Biochemist: The target is a bacterial heavy-metal-associated domain-containing protein: MKKNLLILILFFSSVFSQDSNLEVEKDQLVVEVSGMVCAMCAFGIQEGLSELSFLNEKAYKDDGINIDLDTQMIYIPIDLSKKIDEWEAIQIINDAGYDTVAIYTNFDGNKIEKKTIPKLVG

The starting binder is a nanobody, numbered sequentially along its chain: QVQLQESGGGLVQAGGSLRLSCAASGSIDSSYFMGWYRQAPGKQRELVAVIFEGDTAYADSVKGRFTISRDNAKNTVYLQMDSLRPEDTAVYYCNAQKLTRFNDRYWGQGTQVTVSS

Co-folded model of the target and the binder:
Amino acid sequence: MKKNLLILILFFSSVFSQDSNLEVEKDQLVVEVSGMVCAMCAFGIQEGLSELSFLNEKAYKDDGINIDLDTQMIYIPIDLSKKIDEWEAIQIINDAGYDTVAIYTNFDGNKIEKKTIPKLVG
Amino acid sequence: QVQLQESGGGLVQAGGSLRLSCAASGSIDSSYFMGWYRQAPGKQRELVAVIFEGDTAYADSVKGRFTISRDNAKNTVYLQMDSLRPEDTAVYYCNAQKLTRFNDRYWGQGTQVTVSS
């Protein structure tokens, strides 16, 4: 499967902040996926993401990685003291057979940033 | 409030069998994943088996030896453990969780399983 190098090029604030109902914490990575309709498959993605190099291990032990099947959103607690490699999360989701639609962050704590991920057709 | 009560642990010889049970409170229903995790001394807690709406998944180390099942009428999940090995020795924890934006996870107190050689 070809890697989507366009993700690195499109990491500008090229989209307006638009999900007024979406809340993203400063230490959270929120990933929008498509095709995550199998509950057991979503559970498996949650377990796969537990291996992320930038996972906030304390928050993970307390609260875990949360998945909302209705909105197709994955909520990942991240350690801001580490390098946040968003591609690492995308690759785990894509390797599980699902498309990543967008990634949401709020690193400054005052603005939700959206990065739209083009679908890669193999 | 939600409670998970494990039972069925104990001491067993290698090659033997045990059946673990986890009774859940009535607020846990069929919309929850139920499963078993285990933690050996000095190791991290690991997933053993999970069941949701009739679908099951197992850790590779227990496939073919362990069977998870669920009785919705009794609100109870079971782990049948056959062909037990010394490396299966651990505290086994029942878990219930619902996939939502919020942390909706519950853990039992654990039951010890000890497999002697």
């Amino acid at each position: 499967m070809k890697k989507n190098l366009l993700i690195l090029i499109l990491f500008f604030s090229s989209v307006f902040s638009q999900d007024s109902n979406l809340e993203v914490e400063k230490d959270q990575l929120v990933v929008e996926v498509s095709g995550m309709v199998c509950a057991m498959c979503a559970f498996g993605i949650q377990e796969g993401l537990s291996e992320l190099s930038f996972l906030n291990e304390k928050a993970y032990k307390d609260d875990g990685i949360n998945i909302d099947l209705d909105t197709q959103m994955i909520y990942i607690p991240i350690d801001l003291s580490k390098k946040i490699d968003e591609w690492e999360a995308i690759q785990i989701i894509n390797d599980a057979g699902y498309d990543t639609v967008a990634i949401y962050t709020n690193f400054d704590g005052n603005k939700i940033e959206k990065k739209t991920i083009p679908k890669l057709v193999g | 409030q939600v409670q998970l009560q494990e039972s069925g642990g104990g001491l067993v010889q290698a090659g033997g069998s045990l059946r673990l049970s986890c009774a859940a409170s009535g607020s846990i229903d069929s919309s929850y994943f139920m499963g078993w995790y285990r933690q050996a001394p000095g190791k991290q807690r690991e997933l053993v088996a999970v069941i949701f709406e009739g679908d099951t998944a197992y850790a590779d180390s227990v496939k073919g030896r362990f069977t998870i099942s669920r009785d919705n009428a009794k609100n109870t999940v079971y782990l049948q453990m056959d062909s037990l090995r010394p490396e299966d020795t651990a505290v086994y924890y029942c878990n219930a969780q619902k996939l939502t934006r919020f942390n909706d996870r519950y853990w039992g107190q654990g039951t010890q399983v000890t497999v002697s050689s």

Where do they meet?

Structural biologist: The binder's Phe33, Val50 and Phe52 cover a hydrophobic helical patch formed by the target's Ala39, Met40 and Phe43. CDR3 runs alongside the target's strand at Asn66 and Ile67. All structures here, and all verdicts on binding, are computed rather than measured.

Biochemist: The first step is Asp55Val/Asn103Leu. Asp55 in CDR2 grazes the target's Met40, and Asn103 in CDR3 rests against its Asp63. Is predicted binding unchanged?

Structural biologist: No, it drops sharply, with no reliable pose. Both positions lose polar groups, and either could be responsible.

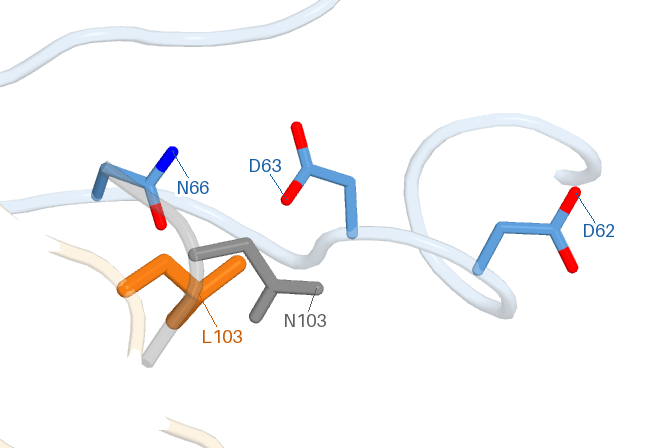
Asn103Leu overlaid on the earlier pose near Asp62, Asp63 and Asn66, with the old side chain gray, the new orange and target residues blue. Throughout, dashed lines are the polar contacts of just the one model drawn; the discussion ignores those that don't recur across predictions.

Biochemist: How does Asp55Glu/Leu99Ile look? Leu99 in CDR3 touches the target's Ala42.

Structural biologist: Promising: predicted binding improves, making this the best design so far. Glu55 still only grazes Met40, while Ile99 meets the target's Phe43, Ile67 and Leu69. The branched side chain may fit better between helix and strand, though the substitutions share the credit.

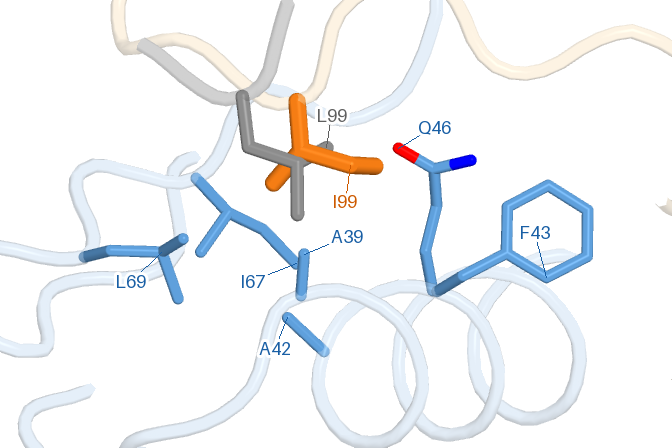
Leu99Ile beside the target's Ala42, Phe43, Ile67 and Leu69.

Biochemist: Arg101 in CDR3 lies against the target's Asp68 and Tyr75 and bonds backbone to backbone with Ile67. Does Arg101Tyr tighten or loosen the modelled complex?

Structural biologist: Neither appreciably, so arginine stays. Tyrosine gives up the packing but keeps the backbone bond, which may matter more.

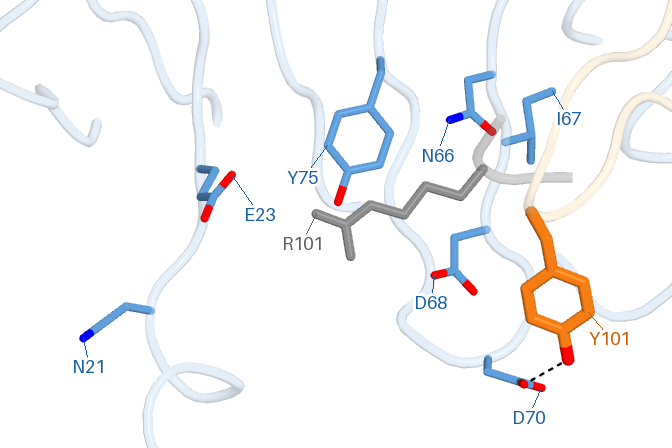
Arg101Tyr near the target's Ile67, Asp68 and Tyr75.

Biochemist: Thr100 in CDR3 also pairs with the target's Ile67 backbone, and Asn103 hydrogen-bonds to its Asp62 backbone. Is predicted binding diminished in Thr100Lys/Asn103Ile?

Structural biologist: Yes, diminished. Ile103 packs against Asp63 and Gly64, but those hydrogen bonds vanish, as does Arg101's to Ile67. The loop probably sits less well along the strand.

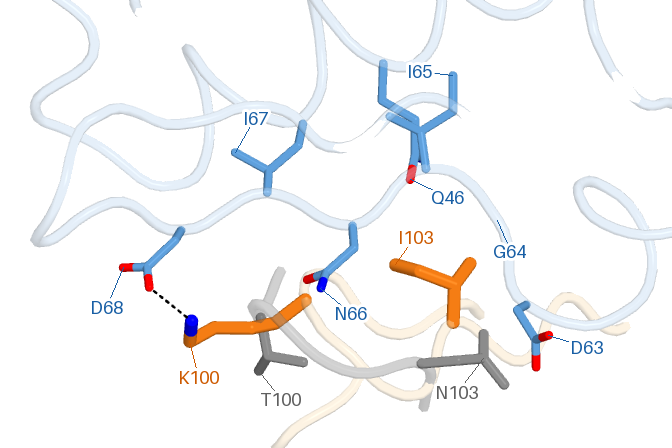
Thr100Lys/Asn103Ile with the target's Asp63, Gly64 and Ile67.

Biochemist: Ile99 bridges the target's helix and strand, and Phe102 brushes its Asn66. Does Ile99Leu/Phe102Asp weaken the predicted interaction?

Structural biologist: Yes, it does. Leu99 loses the target's Phe43, and Asp102 finds no lasting partner. Poorer packing or added negative charge near an acidic surface could explain it.

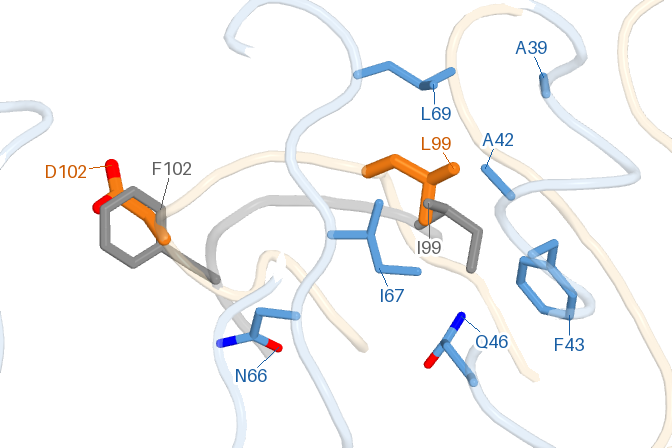
Ile99Leu/Phe102Asp with the target's Phe43, Asn66 and Ile67.

Biochemist: Does Arg101Pro, at that backbone contact with the target's Ile67, leave predicted binding unchanged?

Structural biologist: No, it goes down. Proline merely brushes Asn66, and both it and Thr100 lack the bond to Ile67. Its rigid ring and missing amide hydrogen probably disrupt the pairing.

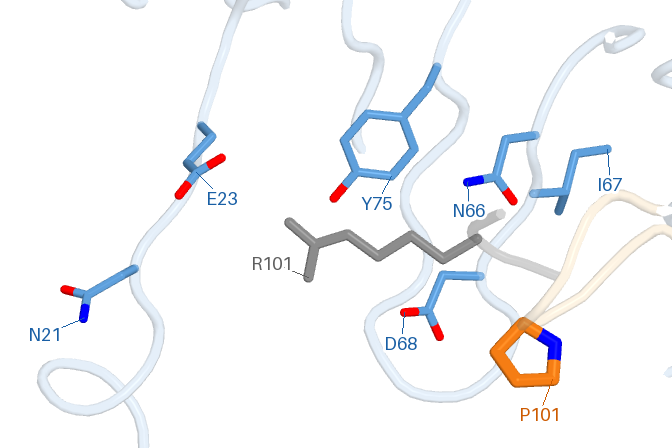
Arg101Pro near the target's Asn66, Ile67 and Asp68.

Biochemist: Phe33 in CDR1 covers the target's Ala39, Met40 and Phe43. How does Phe33Glu look?

Structural biologist: Very poor; predicted binding deteriorates greatly, and no convincing pose emerges. Burying a carboxylate against that hydrophobic patch is probably costly.

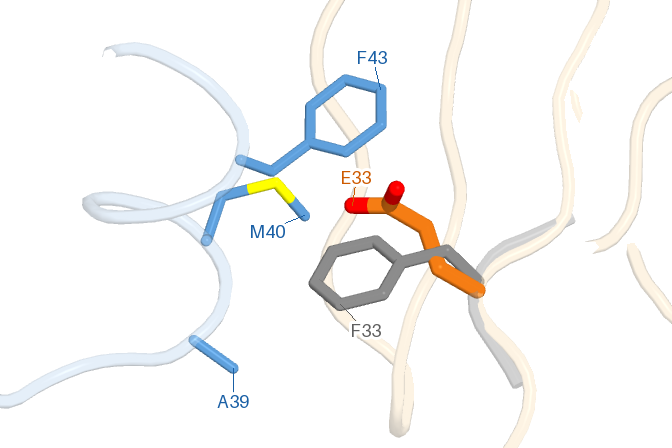
Phe33Glu overlaid on the earlier pose at the target's Ala39, Met40 and Phe43.

Biochemist: Glu55 skims the target's Met40, and Thr100 pairs with its Ile67. Does Glu55Met/Thr100Leu tighten or loosen the modelled complex?

Structural biologist: It loosens it greatly, leaving the pose uncertain. Both positions become hydrophobic, and their effects cannot be separated.

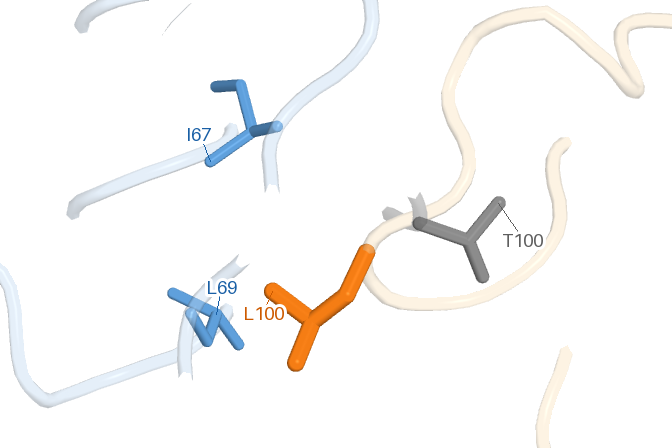
Thr100Leu overlaid on the earlier pose near the target's Ile67 and Leu69.

Biochemist: Is predicted binding diminished in Arg101Trp, where arginine contacts the target's Ile67, Asp68 and Tyr75?

Structural biologist: Yes. Tryptophan touches Asp68 but, unlike tyrosine, loses the backbone bond to Ile67. Its larger ring may displace the loop.

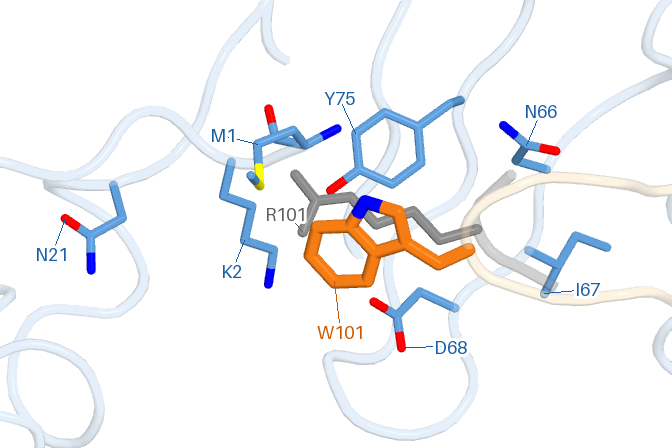
Arg101Trp near the target's Ile67, Asp68 and Tyr75.

Biochemist: Arg105 in CDR3 rests on the target's Gly64. Does Arg105Tyr weaken the predicted interaction?

Structural biologist: Yes, severely, and no dependable pose remains. A flexible, positive side chain probably suits the target's nearby Asp62 and Asp63 better than a neutral ring.

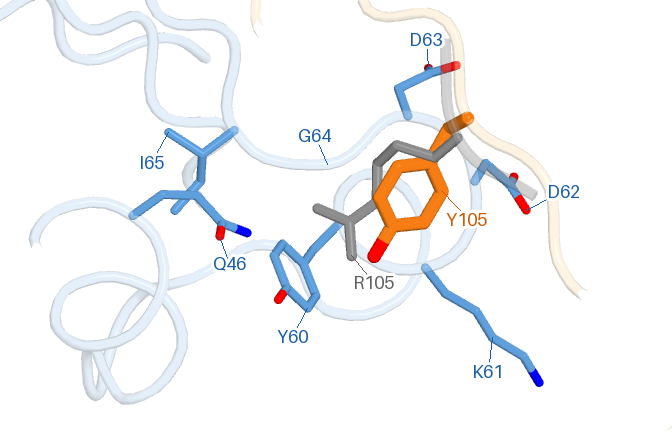
Arg105Tyr with the target's Asp62, Asp63 and Gly64.

Biochemist: Ala57 in CDR2 hardly reaches the target's Met40. Does Ala57Ile leave predicted binding unchanged?

Structural biologist: No, it goes up, and this becomes the best design so far. Isoleucine packs against Met40, probably covering hydrophobic surface that alanine is too short to bury.

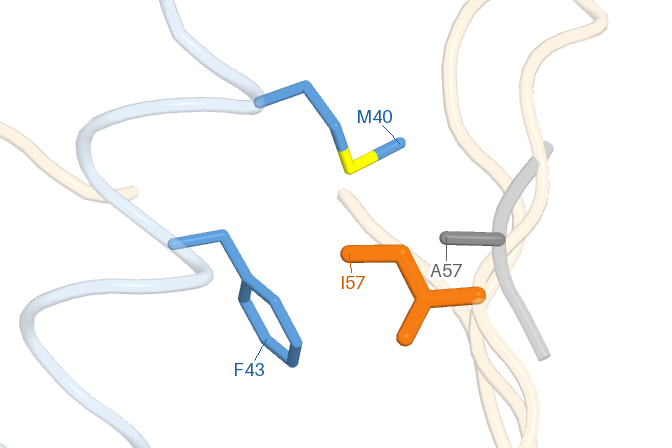
Ala57Ile beside the target's Met40 and Phe43.

Biochemist: How does Thr100Val look, given that threonine contacts the target's Ile67 through its backbone?

Structural biologist: Very poor; predicted binding falls steeply. Both Val100 and Arg101 lose their backbone bonds to Ile67. Valine has nearly threonine's shape, so the hydroxyl may steady the loop, though the contacts do not show how.

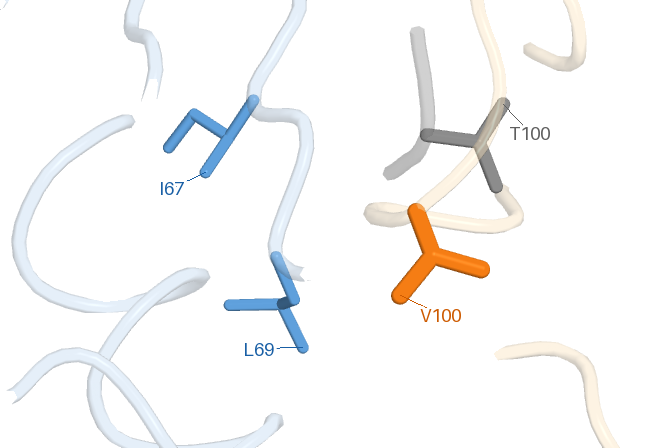
Thr100Val near the target's Ile67 and Leu69.

Biochemist: Ile99 sits against the target's Phe43 and Ile67, and Arg105 along its Asp62, Asp63 and Gly64. Does Ile99His/Arg105Asn tighten or loosen the modelled complex?

Structural biologist: It loosens it greatly, with no trustworthy pose. A hydrophobic contact and a positive charge go together, and either loss might suffice.

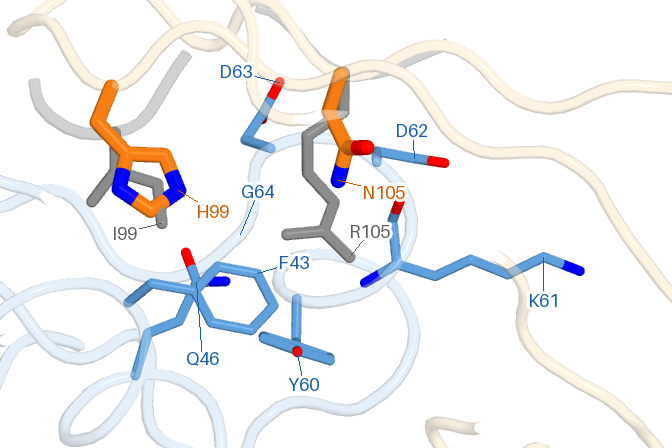
Ile99His/Arg105Asn overlaid on the earlier pose near the target's Phe43, Asp62 and Asp63.

Biochemist: Is predicted binding diminished when Ile99Ala shortens the side chain facing the target's Phe43 and Ile67?

Structural biologist: Yes, greatly. Alanine keeps no stable contact, and Thr100 and Arg101 lose their bonds to Ile67. Isoleucine's bulk apparently anchors the neighbouring backbone.

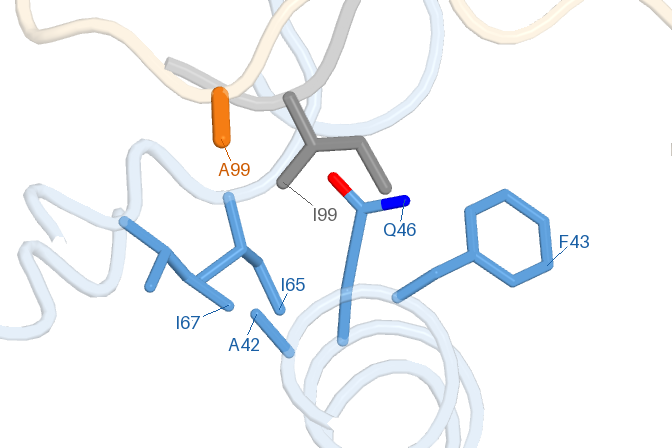
Ile99Ala with the target's Ala42, Phe43 and Ile67.

Biochemist: Asp104 in CDR3 has no persistent target contact. Does Asp104Glu weaken the predicted interaction?

Structural biologist: No, it tightens, giving a new best design so far. Glu104 has no steady contact either, but neighbouring Arg105 gains packing and hydrogen bonds with the target's Tyr60. The effect is probably indirect, through loop positioning.

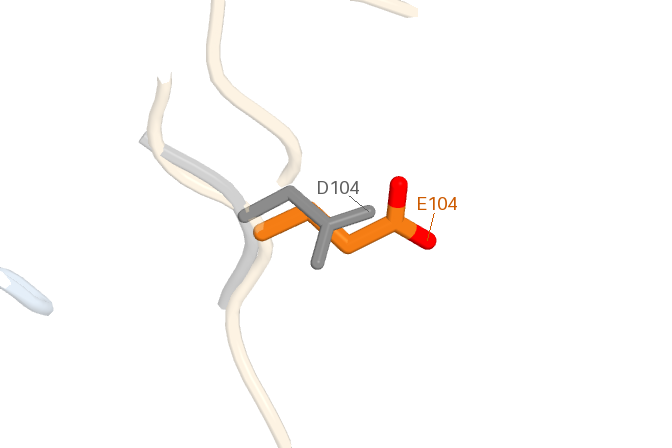
Asp104Glu, with no target residue close enough to draw.

Biochemist: Phe52 in CDR2 lies on the target's Ala39. Does Phe52Tyr leave predicted binding unchanged?

Structural biologist: Yes, essentially, so phenylalanine stays. The ring still covers Ala39, and the hydroxyl finds no target partner.

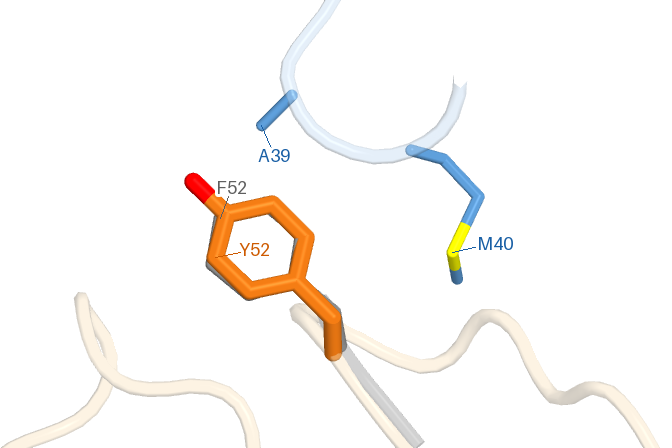
Phe52Tyr beside the target's Ala39 and Met40.

Biochemist: Glu55 grazes the target's Met40, and Gln97 in CDR3 hydrogen-bonds to its Gln46. How does Glu55Asp/Gln97Asn look?

Structural biologist: Very poor; predicted binding deteriorates markedly. Both shortened residues keep those contacts, and Arg105 merely loses its packing against the target's Asp62. The contacts do not explain so large a drop.

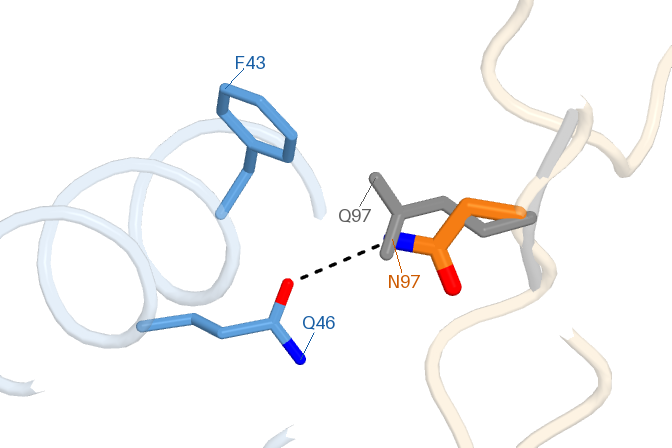
Gln97Asn near the target's Phe43 and Gln46.

Biochemist: Asn103 now hydrogen-bonds to the target's Asn66 and the backbone of Asp63 and Ile65. Does Asn103Gln tighten or loosen the modelled complex?

Structural biologist: It loosens it. Glutamine reaches the target's Gln46 but loses the Asp63 bond and packing against Asn66. The shorter amide seems to fit better.

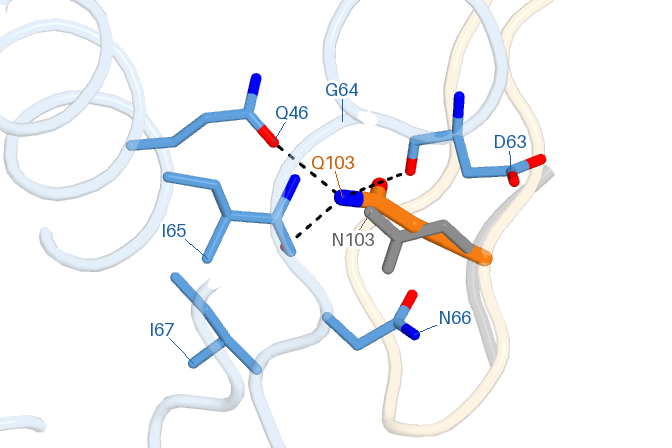
Asn103Gln with the target's Gln46, Asp63, Ile65 and Asn66.

Biochemist: Which design is best overall?

Structural biologist: The one carrying Asp55Glu/Ala57Ile/Leu99Ile/Asp104Glu, with a confidently modelled interface and far better predicted binding than the start: QVQLQESGGGLVQAGGSLRLSCAASGSIDSSYFMGWYRQAPGKQRELVAVIFEGETIYADSVKGRFTISRDNAKNTVYLQMDSLRPEDTAVYYCNAQKITRFNERYWGQGTQVTVSS

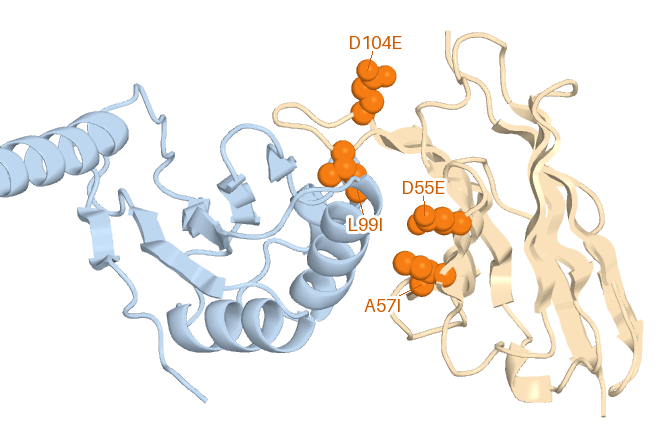
The final complex, target pale blue and binder pale orange, with side chains that differ from the start as orange spheres.

Biochemist: What does this target want from a binder?

Structural biologist: The predictions favor hydrophobic cover over the target's Ala39, Met40 and Phe43, supplied by the binder's Phe33, Ile57 and either phenylalanine or tyrosine at 52. Ile99 should bridge the target's Phe43 and Ile67, with Thr100 pairing along the strand and arginine or tyrosine at 101.

On the polar side, they favor the binder's Gln97 facing the target's Gln46, the short amide of Asn103, and Glu104 beside Arg105, which ends up in a salt bridge with the target's Glu47. Glu55 is retained, though its contribution is never isolated.

They argue against a negative charge at binder position 33, a small residue at 99, valine at 100, proline or tryptophan at 101, a longer amide at 103, and giving up arginine at 105.